User: How does a binder cover a surface where exposed hydrophobic side chains lie beside lysines, arginines and a strand with backbone groups free to hydrogen-bond? The target is a bacterial restriction endonuclease type IV Mrr domain-containing protein, and the binder is a nanobody.

Target sequence: MRSSQEIKLHDTIIATLKNLYTNRGAVSVATINDKIPPAFDGVGVDLIIKSQFKMIFKVETESTVTEGSAIHWKQISEKAGLFYLLVPEPLKTEASAIIKQLAIPKIIVSTYRIVDNKLRFGNLP

Starting nanobody: DVQLVESGGGLVQPGGSLRLSCAASGFTVGDAFMSWFRQAPGKEREFIGAIPAGGDFPYYAVSEKGRFTISRDNSKNTLYLQMNSLRPEDTAVYYCAAFPVTEVEADTQGEFYWGQGTLVTVSS

Backbone model:
């Protein structure tokens, strides 16, 4: 269960990614915080980014890097092309272990951390 | 310092095969989003597919129908595009592109590096 600070961080990361890819010339960026959130075969996702290729994002925070969340990662990965799971950098190893344990195919683990009040992302295009 | 050099293009008959290579320097291909594009005369550049950093699974554009295979060889720091059952409409300049993805600040755009391209002509 996310704390209030985790909810704010989650929404901030989504807004930041939307701005980043919009500035890179994405055709569209749909987010879970839009008035009409994106649908992906009945599974909630945080962002769908369309450019010359389509990227699906799920953003986890400290309390949500769990096997329970990974059931949804697996559902997304079975149907998505490029699927990026964005996790706190300190939890990258834990997320990767869960992915391996559940044999989740074709999922890309990306990271975020805060440095000098700015988000930094690892392993994003 | 980053450089991508494509090779392997040429003239091939319809139904033939070609393997394109993209030799990278200035970064490790395994640490980059590596991709192939092509541009036919008079058309916009078209995405073919990619291999994400840290993964060995290629991703292909929806329009691709299994004739092309993307792979990489980290020991040679090289990306490959295997093209089979070639058709005249595959005639294009083929480009390797890389996005080295070790870390990106949220308010800084990363840089997508392009090779010079290699021409593939499919004709009788």

Expert: The starting design divides the work. Its F33 in CDR1 and P52, F57 and Y59 in CDR2 cover a patch around target F53, L82 and I108. CDR3 hydrogen-bonds to the backbone of target L119, F121 and N123 and pairs acidic side chains with nearby positive charges. Numbering is sequential along each chain and follows no antibody scheme. However plausible, all structures and binding effects here are computed, not measured.

User: After F99I+V104I+E105S, does the nanobody attach better than before?

Expert: Yes, it is predicted to attach better, and this variant becomes the reference, the design that subsequent mutations build on. In CDR3, F99 lies against target R24, L124 and P125, while I99 keeps only P125. I104 retains the backbone hydrogen bond to target F121 and adds packing against it. S105 gives up a salt bridge to target R120. With all three changing together, none can take the credit from this comparison.

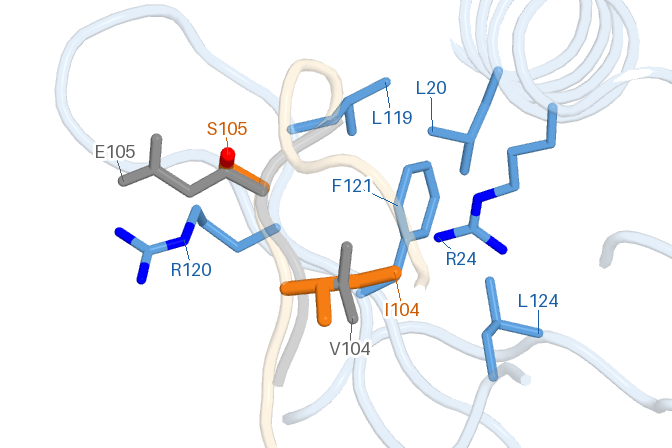
V104I and E105S near target R120, F121 and L124, with old side chains gray, new ones orange and target residues blue. These views use one predicted model apiece and draw its polar contacts as dashes; only those that persist from model to model count as bonds in the text.

User: What is the expected outcome of Y59L?

Expert: Probably much weaker binding. Y59 in CDR2 rests against target F53, G81 and L82, and with leucine the nanobody has no reliable placement. Leucine is hydrophobic too, so the patch may need the reach and flat face of a ring.

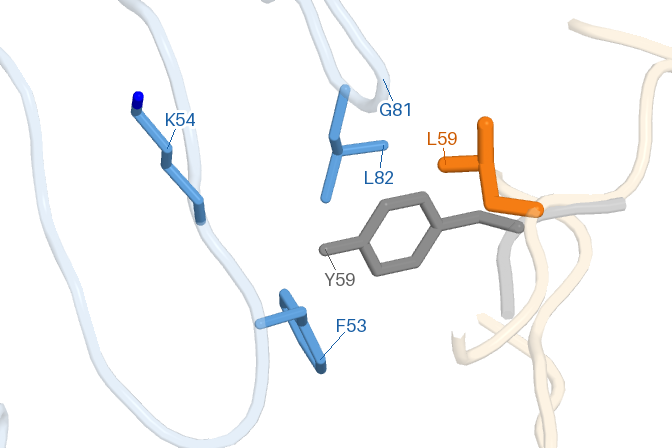
Y59L beside target F53, G81 and L82.

User: What happens to binding with A106P?

Expert: Predicted binding decreases sharply. A106 in CDR3 only grazes target T16, L20 and L119, yet the variant yields no dependable complex. Proline restricts the backbone and lacks an amide hydrogen, which may prevent the loop from lying along the target strand.

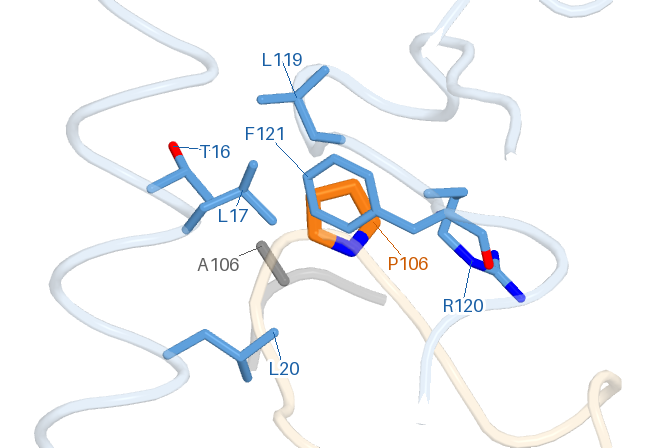
A106P laid onto the earlier design's pose, near target T16, L20 and L119.

User: Is V101N worth synthesizing for tighter binding?

Expert: Likely so: predicted binding improves, and this becomes the reference. V101 in CDR3 touches target N123, whereas N101 has no lasting contact. Its neighbor T102, however, now meets target N123 and forms backbone hydrogen bonds with both N123 and L124. The benefit seems indirect, arising from how the loop settles.

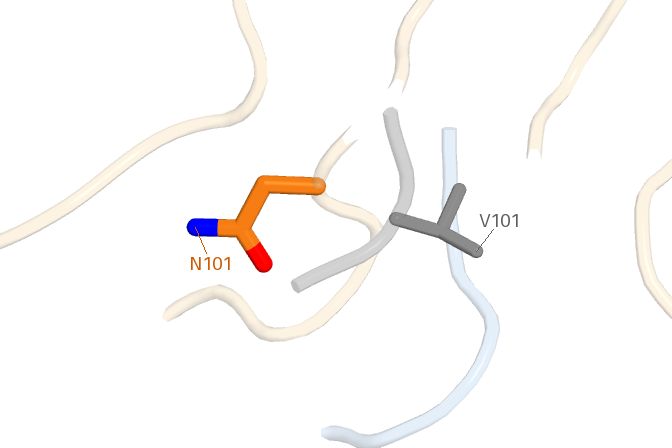
V101N with the old binder laid onto the new pose, and no target residue close enough to be drawn.

User: Is D107L harmful or helpful?

Expert: Very harmful, according to the prediction. D107 in CDR3 forms a salt bridge with target K118, while leucine finds no steady partner. The backbone bonds of binder T102 also disappear, suggesting that the charge pair helps hold the loop in place.

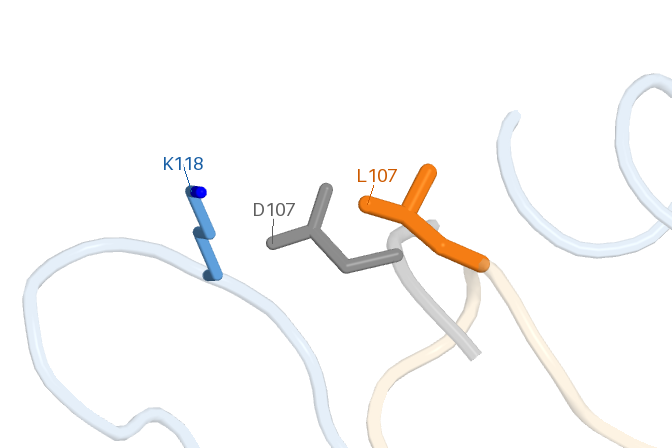
D107L beside target K118.

User: Does the nanobody attach better after I99R?

Expert: No, it is predicted to attach less well. Arginine keeps the contact of I99 with target P125 and adds a hydrogen bond to that residue's backbone, but brings a positive charge close to target R24. Binder T102 also loses its backbone bonds. Repulsion and a shifted loop plausibly outweigh the new bond.

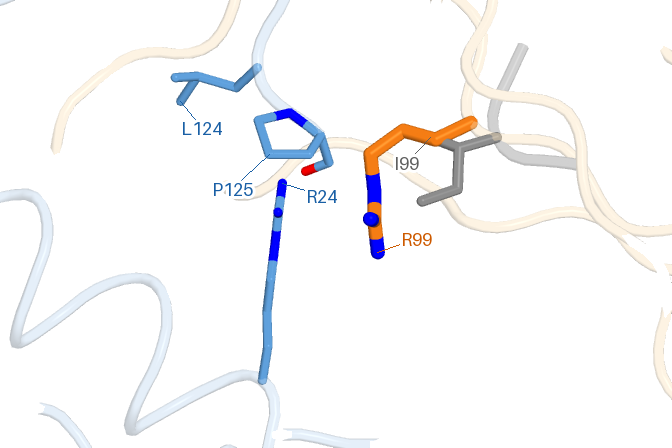
I99R near target R24, L124 and P125.

User: What should I expect from F33L+P52Q+F57M?

Expert: Greatly diminished binding is expected. In the reference, F33 contacts target F53, L82 and P125, P52 contacts target L82 and I108, and F57 lies against target K106 and I108. The variant cannot be placed with confidence. Removing two aromatic rings and adding a polar amide probably spoils the hydrophobic fit, though the mutations' shares cannot be separated.

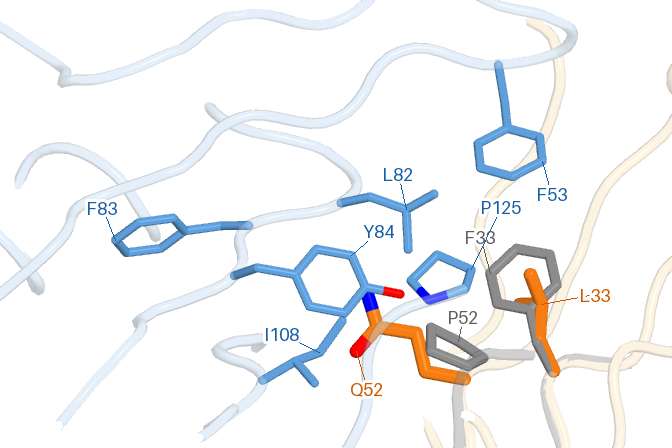
P52Q and F33L laid onto the earlier design's pose, near target F53, L82, I108 and P125.

User: If I introduce I104V, what happens?

Expert: Modelled binding drops steeply. I104 hydrogen-bonds to the backbone of target F121 and nestles against target F121 and L124. With valine, no convincing bound arrangement emerges. The missing methyl group may support the loop in this reference, but the contacts alone do not explain so large a loss.

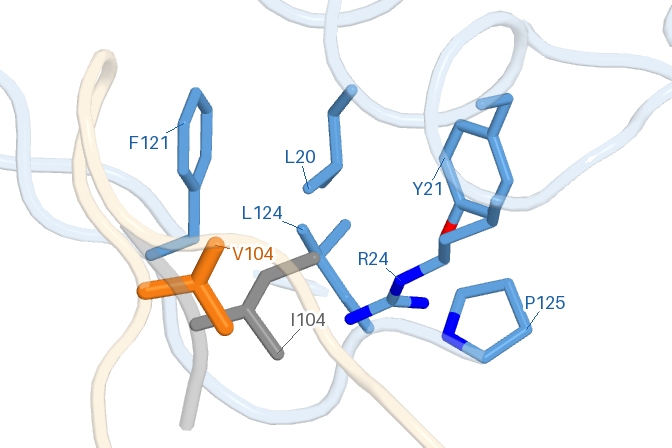
I104V near target Y21, F121 and L124.

User: Would Q109W be worth making for a tighter grip?

Expert: Probably, since computed binding improves, and W109 joins the reference. Both glutamine and tryptophan at this CDR3 position lean on R24 in a target helix. The broad indole ring may suit arginine better, perhaps through a cation–π interaction. Binder F57 also gains contact with target I107.

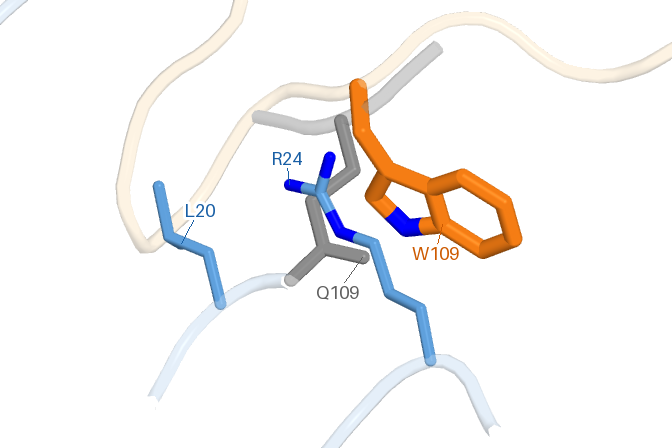
Q109W beside target L20 and R24.

User: Does I99F help or harm?

Expert: It is predicted to harm binding severely. I99 sits against target P125, and restoring the starting phenylalanine leaves the binding position uncertain. Since arginine also does worse, a compact hydrophobic side chain seems to fit this version of the loop best.

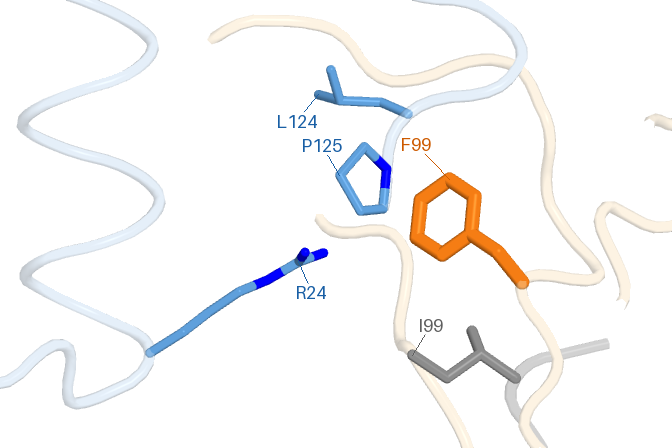
I99F near target R24, L124 and P125.

User: With F33W, is attachment any better?

Expert: No, predicted attachment is far poorer. F33 fits among target F53, L82 and P125, and tryptophan loses the L82 contact. Binder F57 also parts from target I107, and binder F112 from target F53. The larger ring may push the surrounding surfaces out of alignment.

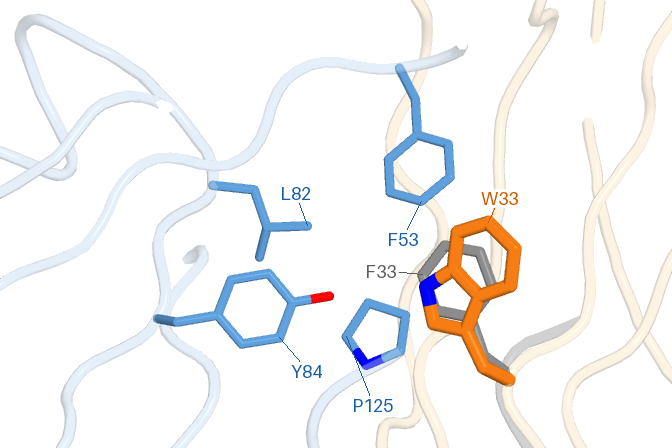
F33W among target F53, L82, Y84 and P125.

User: What outcome is expected for E103D?

Expert: Binding is predicted to stay about the same, so the reference keeps E103. This CDR3 glutamate only brushes target F121, G122 and N123, while aspartate forms salt bridges with target R113 and R120. Meanwhile, binder I104 trades target Y21 for L20, and binder F57 loses target I107. Those shifts, or the cost of stripping water from charges, may cancel the gain.

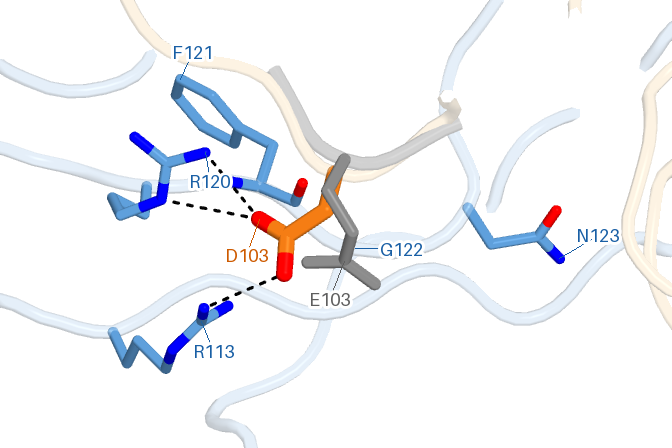
E103D near target R113, R120 and F121.

User: What does introducing G55V do to binding?

Expert: Predicted binding increases, and this variant becomes the reference. G55 in CDR2 makes no persistent contact, whereas valine reaches target I108, which binder P52 and F57 already touch. It probably buries more of that hydrophobic side chain while leaving the other contacts intact.

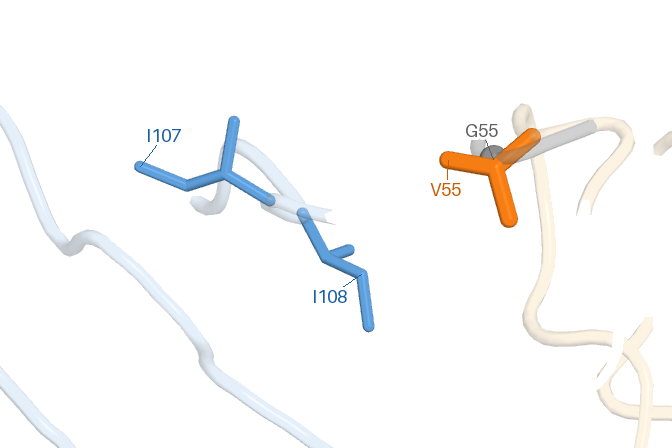
G55V beside target I107 and I108.

User: Is P52E worth synthesizing if I want higher affinity?

Expert: No, it is predicted to bind much worse. P52 lies against target L82 and I108. Glutamate keeps the I108 contact and gains a hydrogen bond to target Y84, but loses L82. That bond probably cannot repay placing a charge in a hydrophobic patch and giving up proline's rigidity.

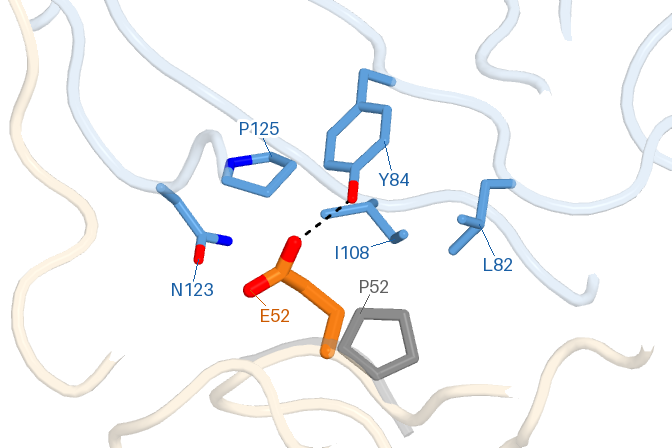
P52E near target L82, Y84 and I108.

User: Is F33Y helpful or harmful?

Expert: Strongly harmful, as modelled. The fit of F33 against target F53, L82 and P125 gives way to a complex too uncertain to interpret. Tyrosine adds only a hydroxyl, so together with the tryptophan result this suggests little tolerance for extra bulk or polarity.

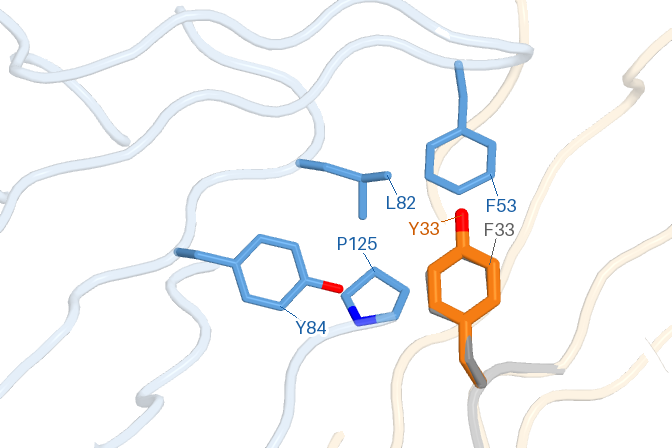
F33Y laid onto the earlier design's pose, among target F53, L82, Y84 and P125.

User: Does I104V make the current reference attach better?

Expert: No, it is predicted to attach about as before, and I104 stays. Valine loses target Y21 but keeps the backbone bond to target F121 and the packing with target F121 and L124. Binder E103 gains a salt bridge to target R120. The same mutation is very costly before W109 and V55 are present, so their added support may make this position more forgiving.

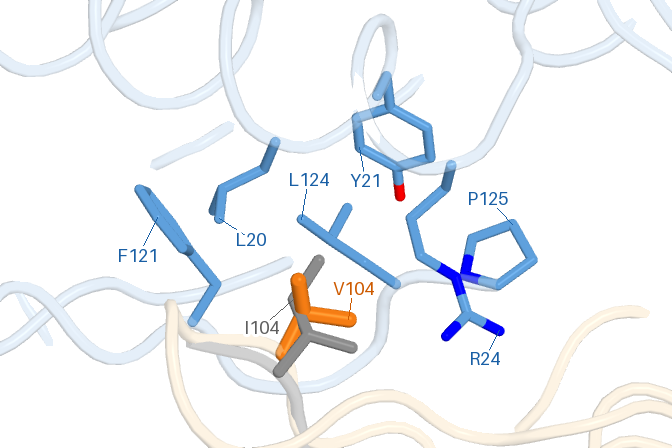
I104V near target L20, Y21, F121 and L124.

User: What is the likely result of I99W+T102V+I104V?

Expert: Much weaker binding is predicted. W99 touches target R24 as well as P125, but V102 loses the backbone bonds of T102 to target N123 and L124 and merely skims target F121. V104 keeps its backbone bond. Since I104V alone is about neutral in this reference, suspicion falls on the other two mutations or on the combination.

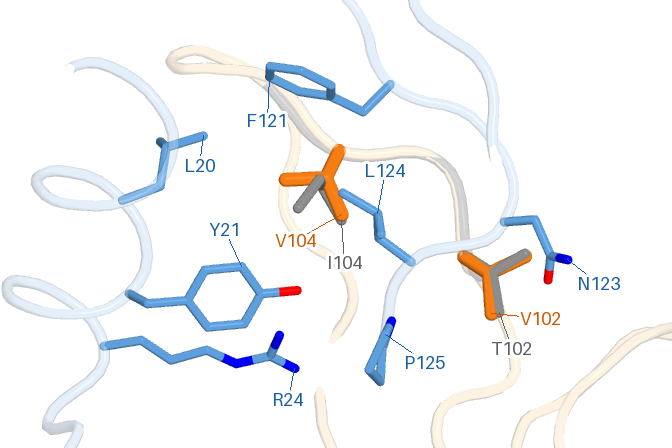
I104V and T102V near target F121, N123 and L124.

User: Which design comes out best overall?

Expert: The one carrying G55V+F99I+V101N+V104I+E105S+Q109W. It is predicted to bind far better than the start, with a confidently modelled interface.

Its sequence: DVQLVESGGGLVQPGGSLRLSCAASGFTVGDAFMSWFRQAPGKEREFIGAIPAGVDFPYYAVSEKGRFTISRDNSKNTLYLQMNSLRPEDTAVYYCAAIPNTEISADTWGEFYWGQGTLVTVSS

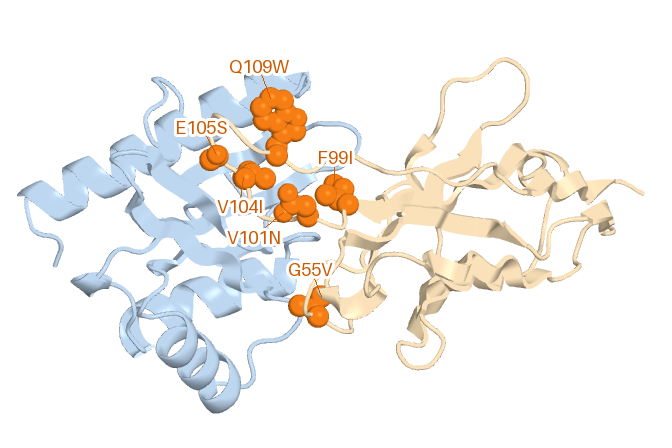
The whole final complex, with the target pale blue, the binder pale orange and side chains that differ from the start as orange spheres.

User: So what does this target want from a binder?

Expert: The predictions favor a closely fitted hydrophobic cover over target F53, L82, I108 and P125. On the binder, that means phenylalanine at 33, proline at 52, valine at 55, tyrosine at 59 and a compact isoleucine at 99, with F57 alongside.

They also favor a CDR3 that pairs backbone to backbone with target F121, N123 and L124 through binder I104 and T102, apparently helped by asparagine at 101. A branched hydrophobic residue suits binder position 104, with isoleucine safer than valine. Aspartate at 107 meets target K118, and tryptophan at 109 covers target R24.

They disfavor a larger or more polar ring at binder position 33, a negative charge at 52, leucine at 59 or 107, bulk or positive charge at 99, and proline at 106. Extra salt bridges or hydrogen bonds do not by themselves improve predicted binding, and seem a poor trade when they disturb the hydrophobic fit or the backbone pairing.